Target: Thioesterase domain-containing protein, from Bacteria

Target sequence: MTYQFIHSFQVRDYECDLQGIVNNAVYQNYMEHTRHEFLLSRGVDFAALSAEGVDLVVVRAEIDYKKPLRPGDRFYVGLNGRMKDRVRFEFEQVIHLESDDSVCTSARIIGTGMNAKGRPGIPKDLVAKLFN

Starting minibinder: GDDDDFLNDPEERAELREDKPEIIEAFRRGDEDLREDLRLLSFYMNFKEFRDDPEVRELYDELKRKLAQ

Co-folded model of the target and the binder:
Amino acid sequence: MTYQFIHSFQVRDYECDLQGIVNNAVYQNYMEHTRHEFLLSRGVDFAALSAEGVDLVVVRAEIDYKKPLRPGDRFYVGLNGRMKDRVRFEFEQVIHLESDDSVCTSARIIGTGMNAKGRPGIPKDLVAKLFN
Amino acid sequence: GDDDDFLNDPEERAELREDKPEIIEAFRRGDEDLREDLRLLSFYMNFKEFRDDPEVRELYDELKRKLAQ
Repeated sequence: MTYQFIHSFQVRDYECDLQGIVNNAVYQNYMEHTRHEFLLSRGVDFAALSAEGVDLVVVRAEIDYKKPLRPGDRFYVGLNGRMKDRVRFEFEQVIHLESDDSVCTSARIIGTGMNAKGRPGIPKDLVAKLFN
Repeated sequence: GDDDDFLNDPEERAELREDKPEIIEAFRRGDEDLREDLRLLSFYMNFKEFRDDPEVRELYDELKRKLAQ
């Protein structure tokens, strides 16, 4: 599978529960961080977006937990993004163990933008930066 | 009124008019979450360009009927 963007991680002990596996909520943090880094890599100026009152928000996340991550595991999150329609963006994100490329988690993330006046949608210049 | 603030930004109004057919199509095609579709469309209906359009009103009413079922 070819990804537009990849970010590598290593599991920290404090991310794990008493059973020695990563808490489900932490997987969402790995994916969110990867989305943030992707936006930065595409030249998104978060200060300018904040000054304009534009918020990018997730409206639905569909996550399949296939194989647990454990303390010390090295893994990477692959990301592909596109406009789902004129109103919403979609990210497909997949977490792989670095050692054997096995899939640990897969997700579909649907989001939109909201401006200060309550208008939904993604500005066209932002679409061009992220998904052209 | 509140419409005046939005109407006084001609670039935003022009963008909204240009995008309107594709925005309507997004809600016709919809998403798996009817409640979220209805909520997003209602935000667009705060704008005169959508609120006063009979096609948008018909679409909004259709989504409401589907959600009530």

Every structure and outcome here is a computational prediction, and none has been confirmed by experiment.

## Variant 1

What does Glu22Arg + Ile23Tyr + Phe27Met + Asp31Gln, in helix 2 and the following loop, do to the starting binder?

Prediction: A large predicted loss, so the starting design remains the current lead. Originally, Glu22 lies against the target's Arg86, Ile23 and Phe27 against its Val87, and Asp31 forms salt bridges with its Arg60 and Lys84. The variant cannot be placed reliably. Removing two acids and adding an arginine may suit this basic surface poorly, though no mutation is isolated.

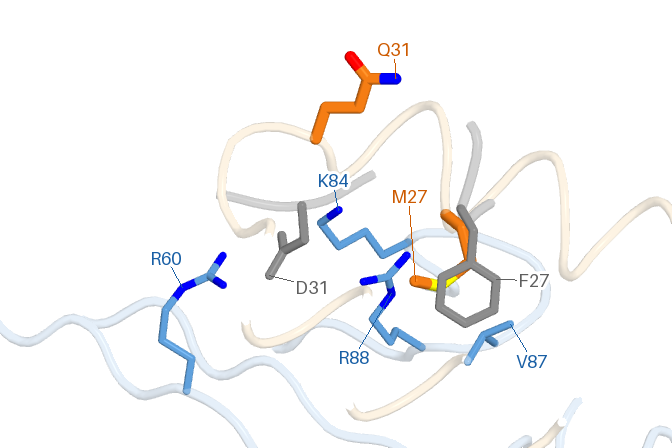
Asp31Gln and Phe27Met are overlaid on the earlier pose near target Arg60, Lys84, Val87 and Arg88, with old side chains gray, new ones orange and target residues blue. Only one of the repeated predictions is pictured each time, with dashes for its possible hydrogen bonds; the text follows the consensus of the predictions, so the two can differ.

## Variant 2

How does Phe43Tyr, in helix 3, compare with the current lead?

Prediction: It is predicted to improve binding and becomes the current lead. Both rings rest on the target's Met114 and Pro120. Elsewhere, binder Leu40 gains contact with target Arg88, while binder Ala26 loses target Val87. Tyrosine keeps the aromatic packing, but its hydroxyl has no evident partner to explain the gain.

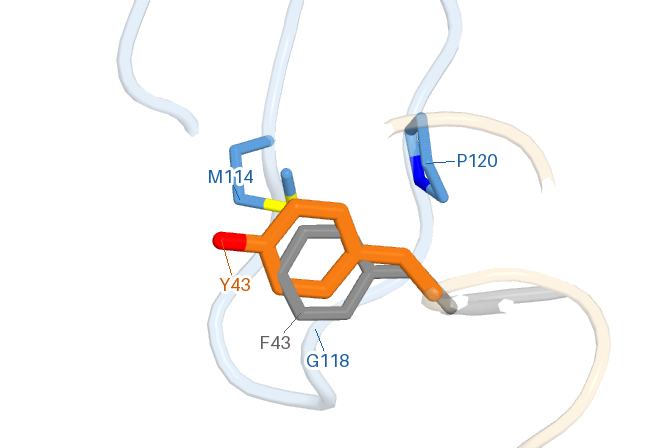
Phe43Tyr is shown with target Met114, Gly118 and Pro120.

## Variant 3

What follows from Glu12Ala + Glu15Gln + Asp19Glu + Phe47Val, in helix 2 and the loop after helix 3?

Prediction: Predicted binding is essentially unchanged, and the current lead stays. Ala12 gives up bonds to the target's Asn115, Lys117 and Arg119, and Gln15 loses the Arg119 salt bridge. Glu19 still pairs with target Arg86 and Arg119, while Val47 shifts onto Pro120. New contacts, including a salt bridge from binder Asp31 to target Arg88, may offset the losses.

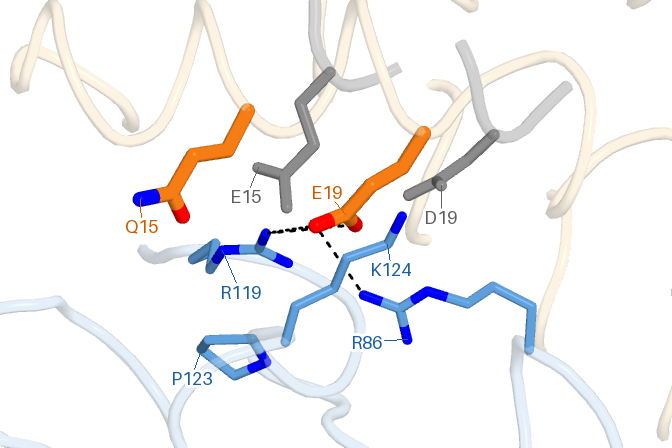
Asp19Glu and Glu15Gln appear beside target Arg86, Arg119, Pro123 and Lys124.

## Variant 4

What is the effect of Glu15Leu in helix 2?

Prediction: It is computed to be strongly unfavorable. Leucine cannot keep the glutamate's salt bridge to target Arg119, and no dependable complex emerges. Glutamine also lost that bridge in variant 3 yet was tolerated among other mutations, so the trouble may include putting a hydrophobic group in charged surroundings.

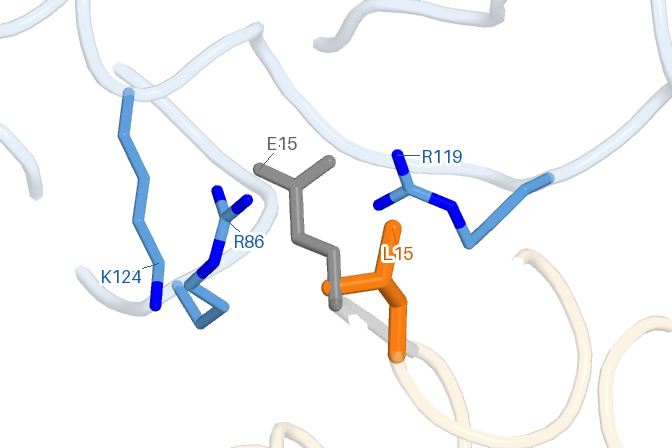
Glu15Leu is shown with target Arg86, Arg119 and Lys124.

## Variant 5

How does Asp37Glu, in helix 3, fare?

Prediction: The variant is predicted to bind far worse. Asp37 forms a salt bridge with the target's Arg88, whereas the glutamate version has no convincing placement. Since the charge is the same and the side chain just one methylene longer, this pairing probably depends on reach and geometry.

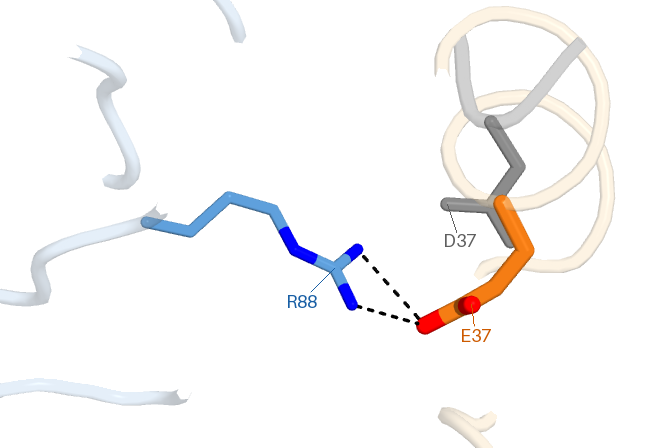
Asp37Glu appears beside target Arg88.

## Variant 6

What happens with Leu16Ala + Glu18Gln + Glu22Arg + Phe47Ile, in helix 2 and the loop after helix 3?

Prediction: The set is predicted to destabilize the complex severely. In the current lead, Leu16 and Phe47 both lie against target Arg119, Glu22 meets Arg86, and Glu18 grazes Lys124. The variant's position is uncertain. Reduced packing and a less negative helix 2 are both plausible causes.

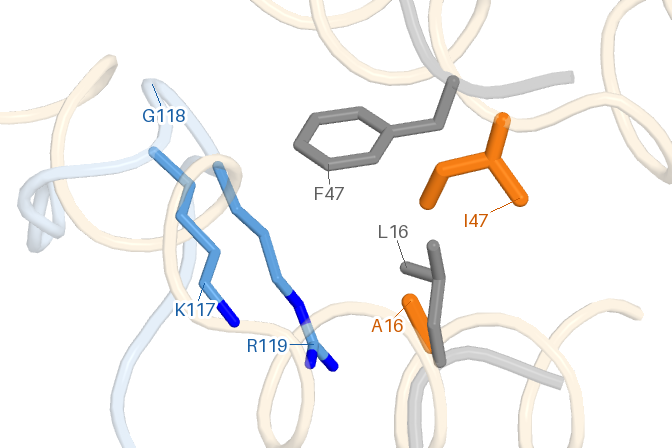
Phe47Ile and Leu16Ala are overlaid on the earlier pose near target Lys117, Gly118 and Arg119.

## Variant 7

How does the binder respond to Asp9Leu + Asp19Glu + Phe27Leu + Asn46Gln, spread from the first loop to helix 3?

Prediction: The predicted loss is large, with no trustworthy docking. Beforehand, Asp9 pairs with the target's Lys117 and Asp19 with its Arg86, Arg119 and Lys124. Phe27 covers target Val87, and Asn46 has no lasting partner. Asp19Glu was tolerated in variant 3, which tentatively points to the lost charge at 9 or the lost ring at 27.

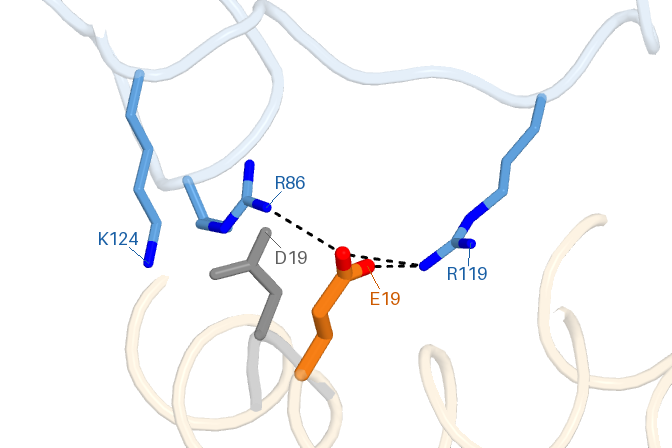
Asp19Glu is shown with target Arg86, Arg119 and Lys124.

## Variant 8

What comes of Leu16Ile + Glu18Ala + Glu36Gln + Arg39Tyr, across helices 2 and 3?

Prediction: The combination is predicted to impair binding. Ile16 keeps contact with target Arg119, Ala18 loses a faint one with Lys124, Gln36 gains a hydrogen bond to Arg88, and Tyr39 only brushes Met114. Losses elsewhere may outweigh the new bond: binder Glu12 no longer bonds to target Asn115, and binder Tyr43 and Tyr44 leave target Met114 and Val87, respectively.

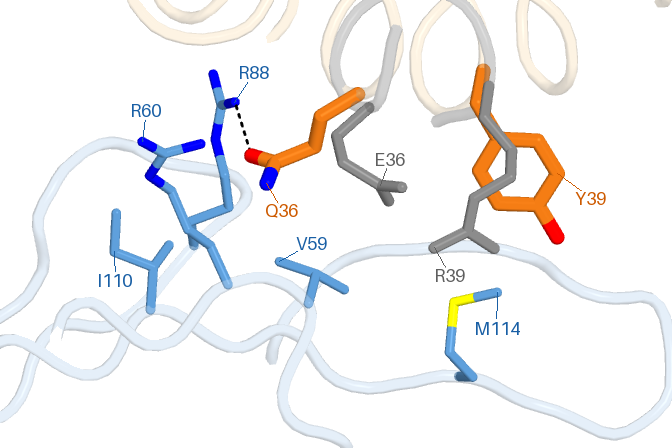
Glu36Gln and Arg39Tyr appear with target Val59, Arg60, Arg88, Ile110 and Met114.

## Variant 9

What does Tyr44Ile do in helix 3?

Prediction: It is computed to be highly unfavorable. Tyr44 sits against the target's Val87 and Pro120 and hydrogen-bonds to the Pro120 backbone. With isoleucine, no clear binding mode is found. A short, branched side chain cannot make that bond and probably cannot span both hydrophobic partners.

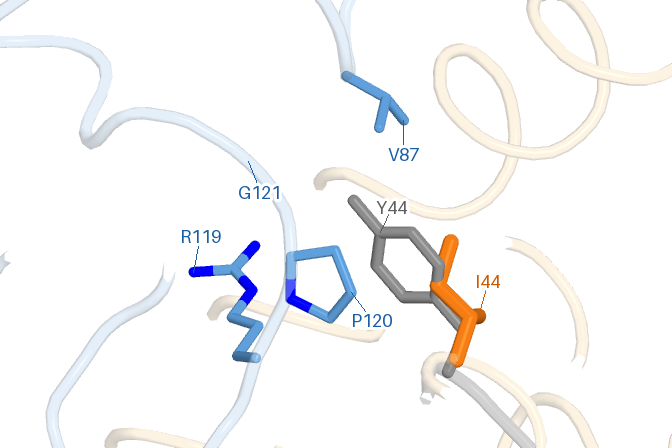
Tyr44Ile is shown with target Val87, Arg119, Pro120 and Gly121.

## Variant 10

How does Glu22Ala + Asp31Leu + Leu40Val + Phe47Tyr, in helices 2 and 3 and the loops after them, compare?

Prediction: It is predicted to bind much worse and cannot be positioned with confidence. The mutations remove the acid that pairs with target Arg60 and Lys84, shorten the side chains against Arg86 and Arg88, and add a hydroxyl to the ring lying along Lys117 to Arg119. Their separate costs are unknown.

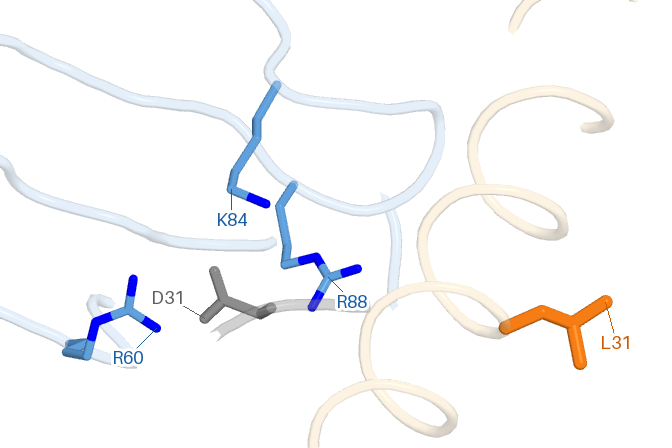
Asp31Leu is overlaid on the earlier pose near target Arg60, Lys84 and Arg88.

## Variant 11

What results from Glu18Gly + Phe27Glu + Asp31Glu + Glu32Asp, in helix 2 and the following loop?

Prediction: A large predicted loss. The binder adopts a different pose in which none of the four residues holds a target contact. Gone are Phe27's packing against target Val87 and the loop's salt bridges to Arg60, Lys84 and Arg108. A charge facing valine, a helix-weakening glycine and altered acid lengths could each contribute.

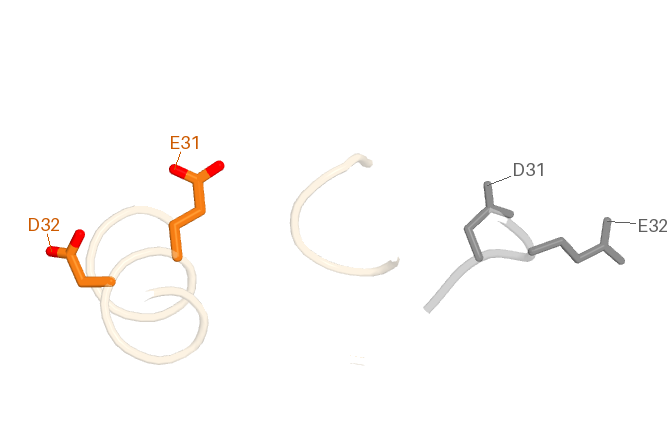
Asp31Glu and Glu32Asp are shown with the old binder overlaid on the new pose and no target residue close enough to draw.

## Variant 12

What is the effect of Glu36Val in helix 3?

Prediction: It is predicted to stabilize the complex and joins Phe43Tyr in the current lead. Glutamate only skims the target's Val59, whereas valine nestles against Val59 and Arg60. Binder Asp33 also gains contact with Arg60. A compact hydrophobic side chain seems a better match for this small nonpolar patch.

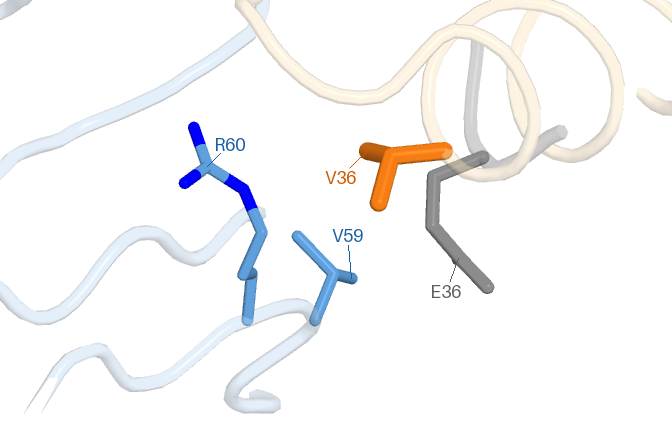
Glu36Val appears beside target Val59 and Arg60.

## Variant 13

How does Glu22Thr + Ala26Gln + Val36Ala + Phe47Ala, in helices 2 and 3 and the next loop, fare?

Prediction: It is predicted to impair binding severely, leaving no reliable arrangement. Three mutations trim side chains that meet the target at Arg86, at Val59 and Arg60, and at Gly118 and Arg119. Ala26 sits against target Asp85 and bonds through its backbone to Arg88, so glutamine may crowd that spot.

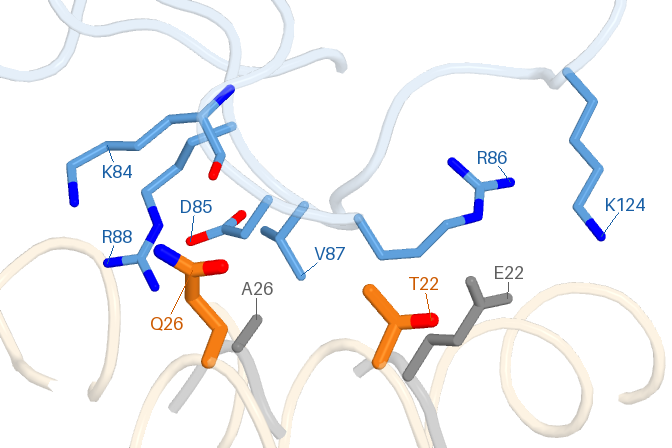
Ala26Gln and Glu22Thr are overlaid on the earlier pose near target Lys84 through Arg88 and Lys124.

## Variant 14

What happens with Leu7Phe in helix 1?

Prediction: The mutation is computed to be unfavorable. Either side chain makes only glancing contact with target Lys117, so the ring adds little. Binder Phe47 loses target Gly118, while binder Phe6 and Glu22 gain contacts with Lys117 and Lys124. These mixed shifts do not clearly explain the result.

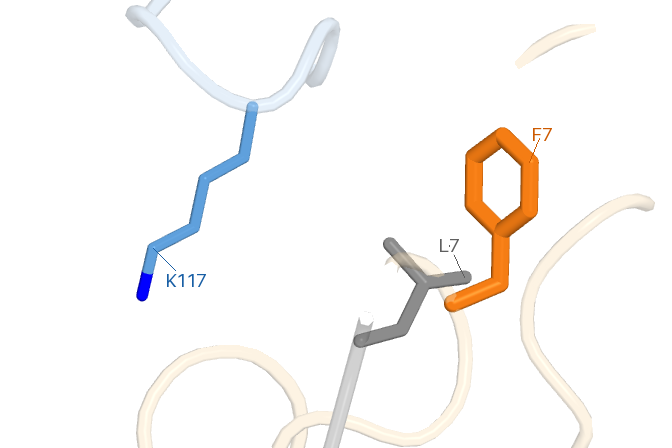
Leu7Phe is shown near target Lys117, with the old binder overlaid on the new pose.

## Variant 15

How does Arg39Trp, in helix 3, compare with the current lead?

Prediction: It is predicted to bind worse. Arg39 has no persistent partner, while tryptophan reaches the target's Val59. Binder Asp9 and Leu40 also gain packing against target Lys117 and Pro120. The contacts leave the loss unexplained, a reminder that more contact need not mean a better design.

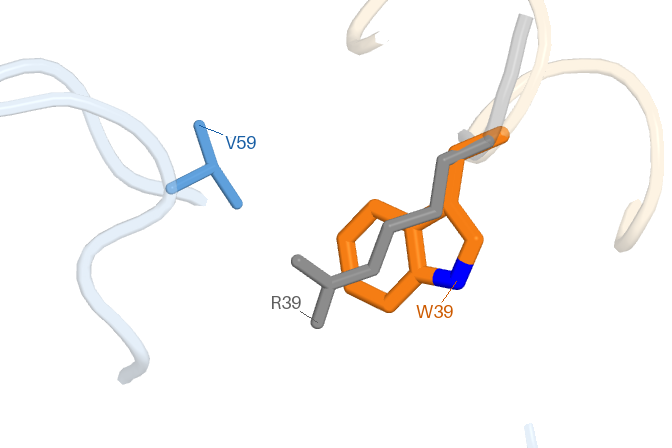
Arg39Trp appears beside target Val59.

## Variant 16

What does Tyr43Lys do in helix 3?

Prediction: It is predicted to destabilize the complex greatly. The tyrosine ring covers the target's Met114 and Pro120, and the lysine variant finds no well-defined position. In this background, a flexible, charged side chain apparently cannot replace the ring on that hydrophobic surface.

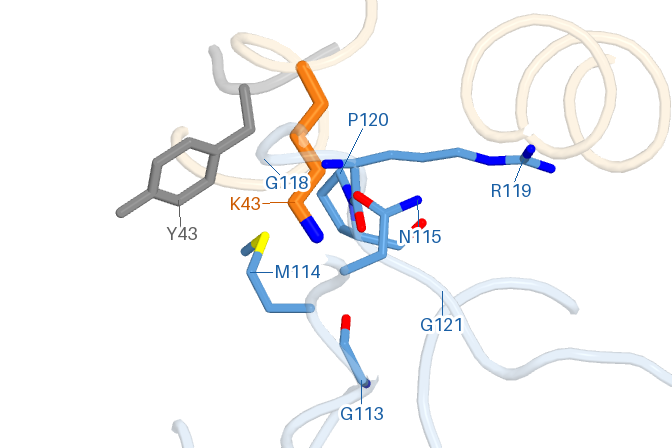
Tyr43Lys is overlaid on the earlier pose near target residues including Met114, Gly118 and Pro120.

## Variant 17

What follows from Leu7Ile + Glu15Arg + Tyr44Phe + Phe47Leu, in helices 1 to 3 and the next loop?

Prediction: The predicted loss is large. Arg15 forfeits the salt bridge to target Arg119 and carries a like charge. Phe44 still meets target Val87 and Pro120 but lacks the hydroxyl for the backbone hydrogen bond. Ile7 has no stable contact, Leu47 moves to target Pro120, and binder Glu12 loses its bond to Asn115. The missing polar interactions are a likely cause, though none is tested alone.

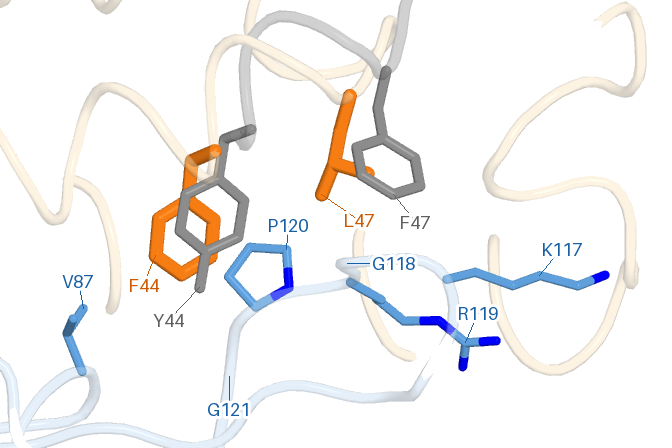
Tyr44Phe and Phe47Leu are shown with target Val87 and Lys117 through Gly121.

## Variant 18

How does Asp31Gly + Arg39Trp + Tyr43Lys + Lys48Glu, spread from the loop before helix 3 to helix 4, fare?

Prediction: A predicted gain, making this the current lead. Trp39 now lies against the target's Met114, while Lys43 retains Pro120. Gly31 gives up the salt bridges to target Arg60 and Lys84, and position 48 has no steady partner before or after. Binder Phe6 gains packing and a backbone hydrogen bond with target Lys117.

Arg39Trp and Tyr43Lys are each computed to be unfavorable alone. Together, tryptophan may take over the Met114 surface that tyrosine vacates, but the other two mutations could also contribute.

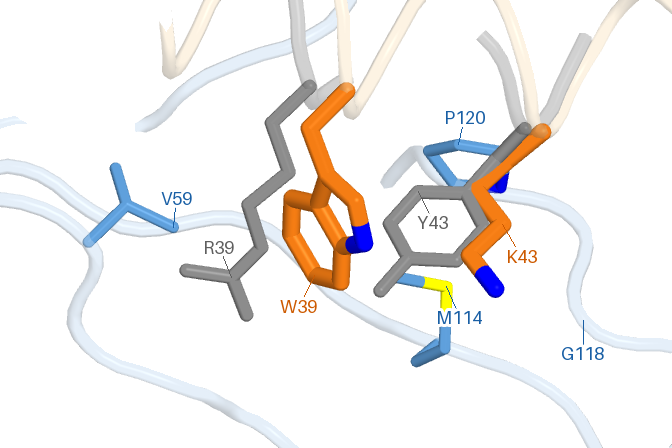
Tyr43Lys and Arg39Trp appear with target Val59, Met114, Gly118 and Pro120.

## What the predictions favor

The best design is variant 18, predicted to bind far better than the start, from which it differs by Asp31Gly + Glu36Val + Arg39Trp + Phe43Lys + Lys48Glu.

Final sequence: GDDDDFLNDPEERAELREDKPEIIEAFRRGGEDLRVDLWLLSKYMNFEEFRDDPEVRELYDELKRKLAQ

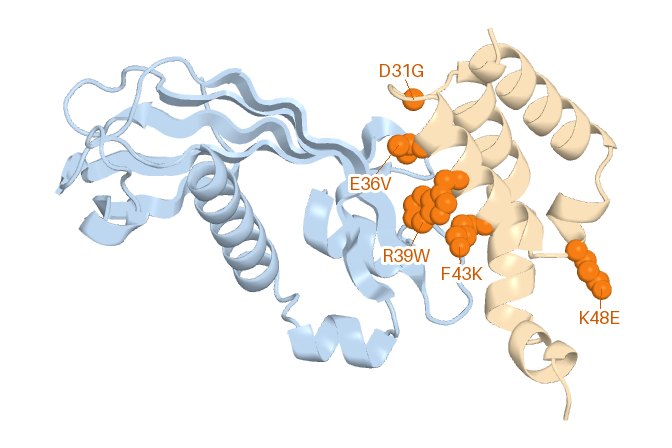
The final complex is shown with the target pale blue, the binder pale orange and the side chains that differ from the start as orange spheres.

The predictions favor acids facing the target's basic residues. Binder Glu12, Glu15 and Asp19 gather around target Arg119, binder Glu32 pairs with Lys84 and Arg108, and position 37 prefers the short aspartate for Arg88. Some acids are dispensable in the right combination, including those at 12, 15 and 31.

They also favor hydrophobic cover for the nonpolar patches: binder Ile23 and Phe27 on target Val87, a valine at 36 on Val59, and Tyr44 spanning Val87 and Pro120 with its hydrogen bond intact. Every lead places an aromatic ring on target Met114, from either position 43 or position 39.

The predictions argue against leucine at binder position 15, glutamate at 37, isoleucine at 44, and lysine at 43 or tryptophan at 39 introduced alone. With less certainty, because those mutations come in groups, they also disfavor arginine at 15 or 22 and replacing Phe27.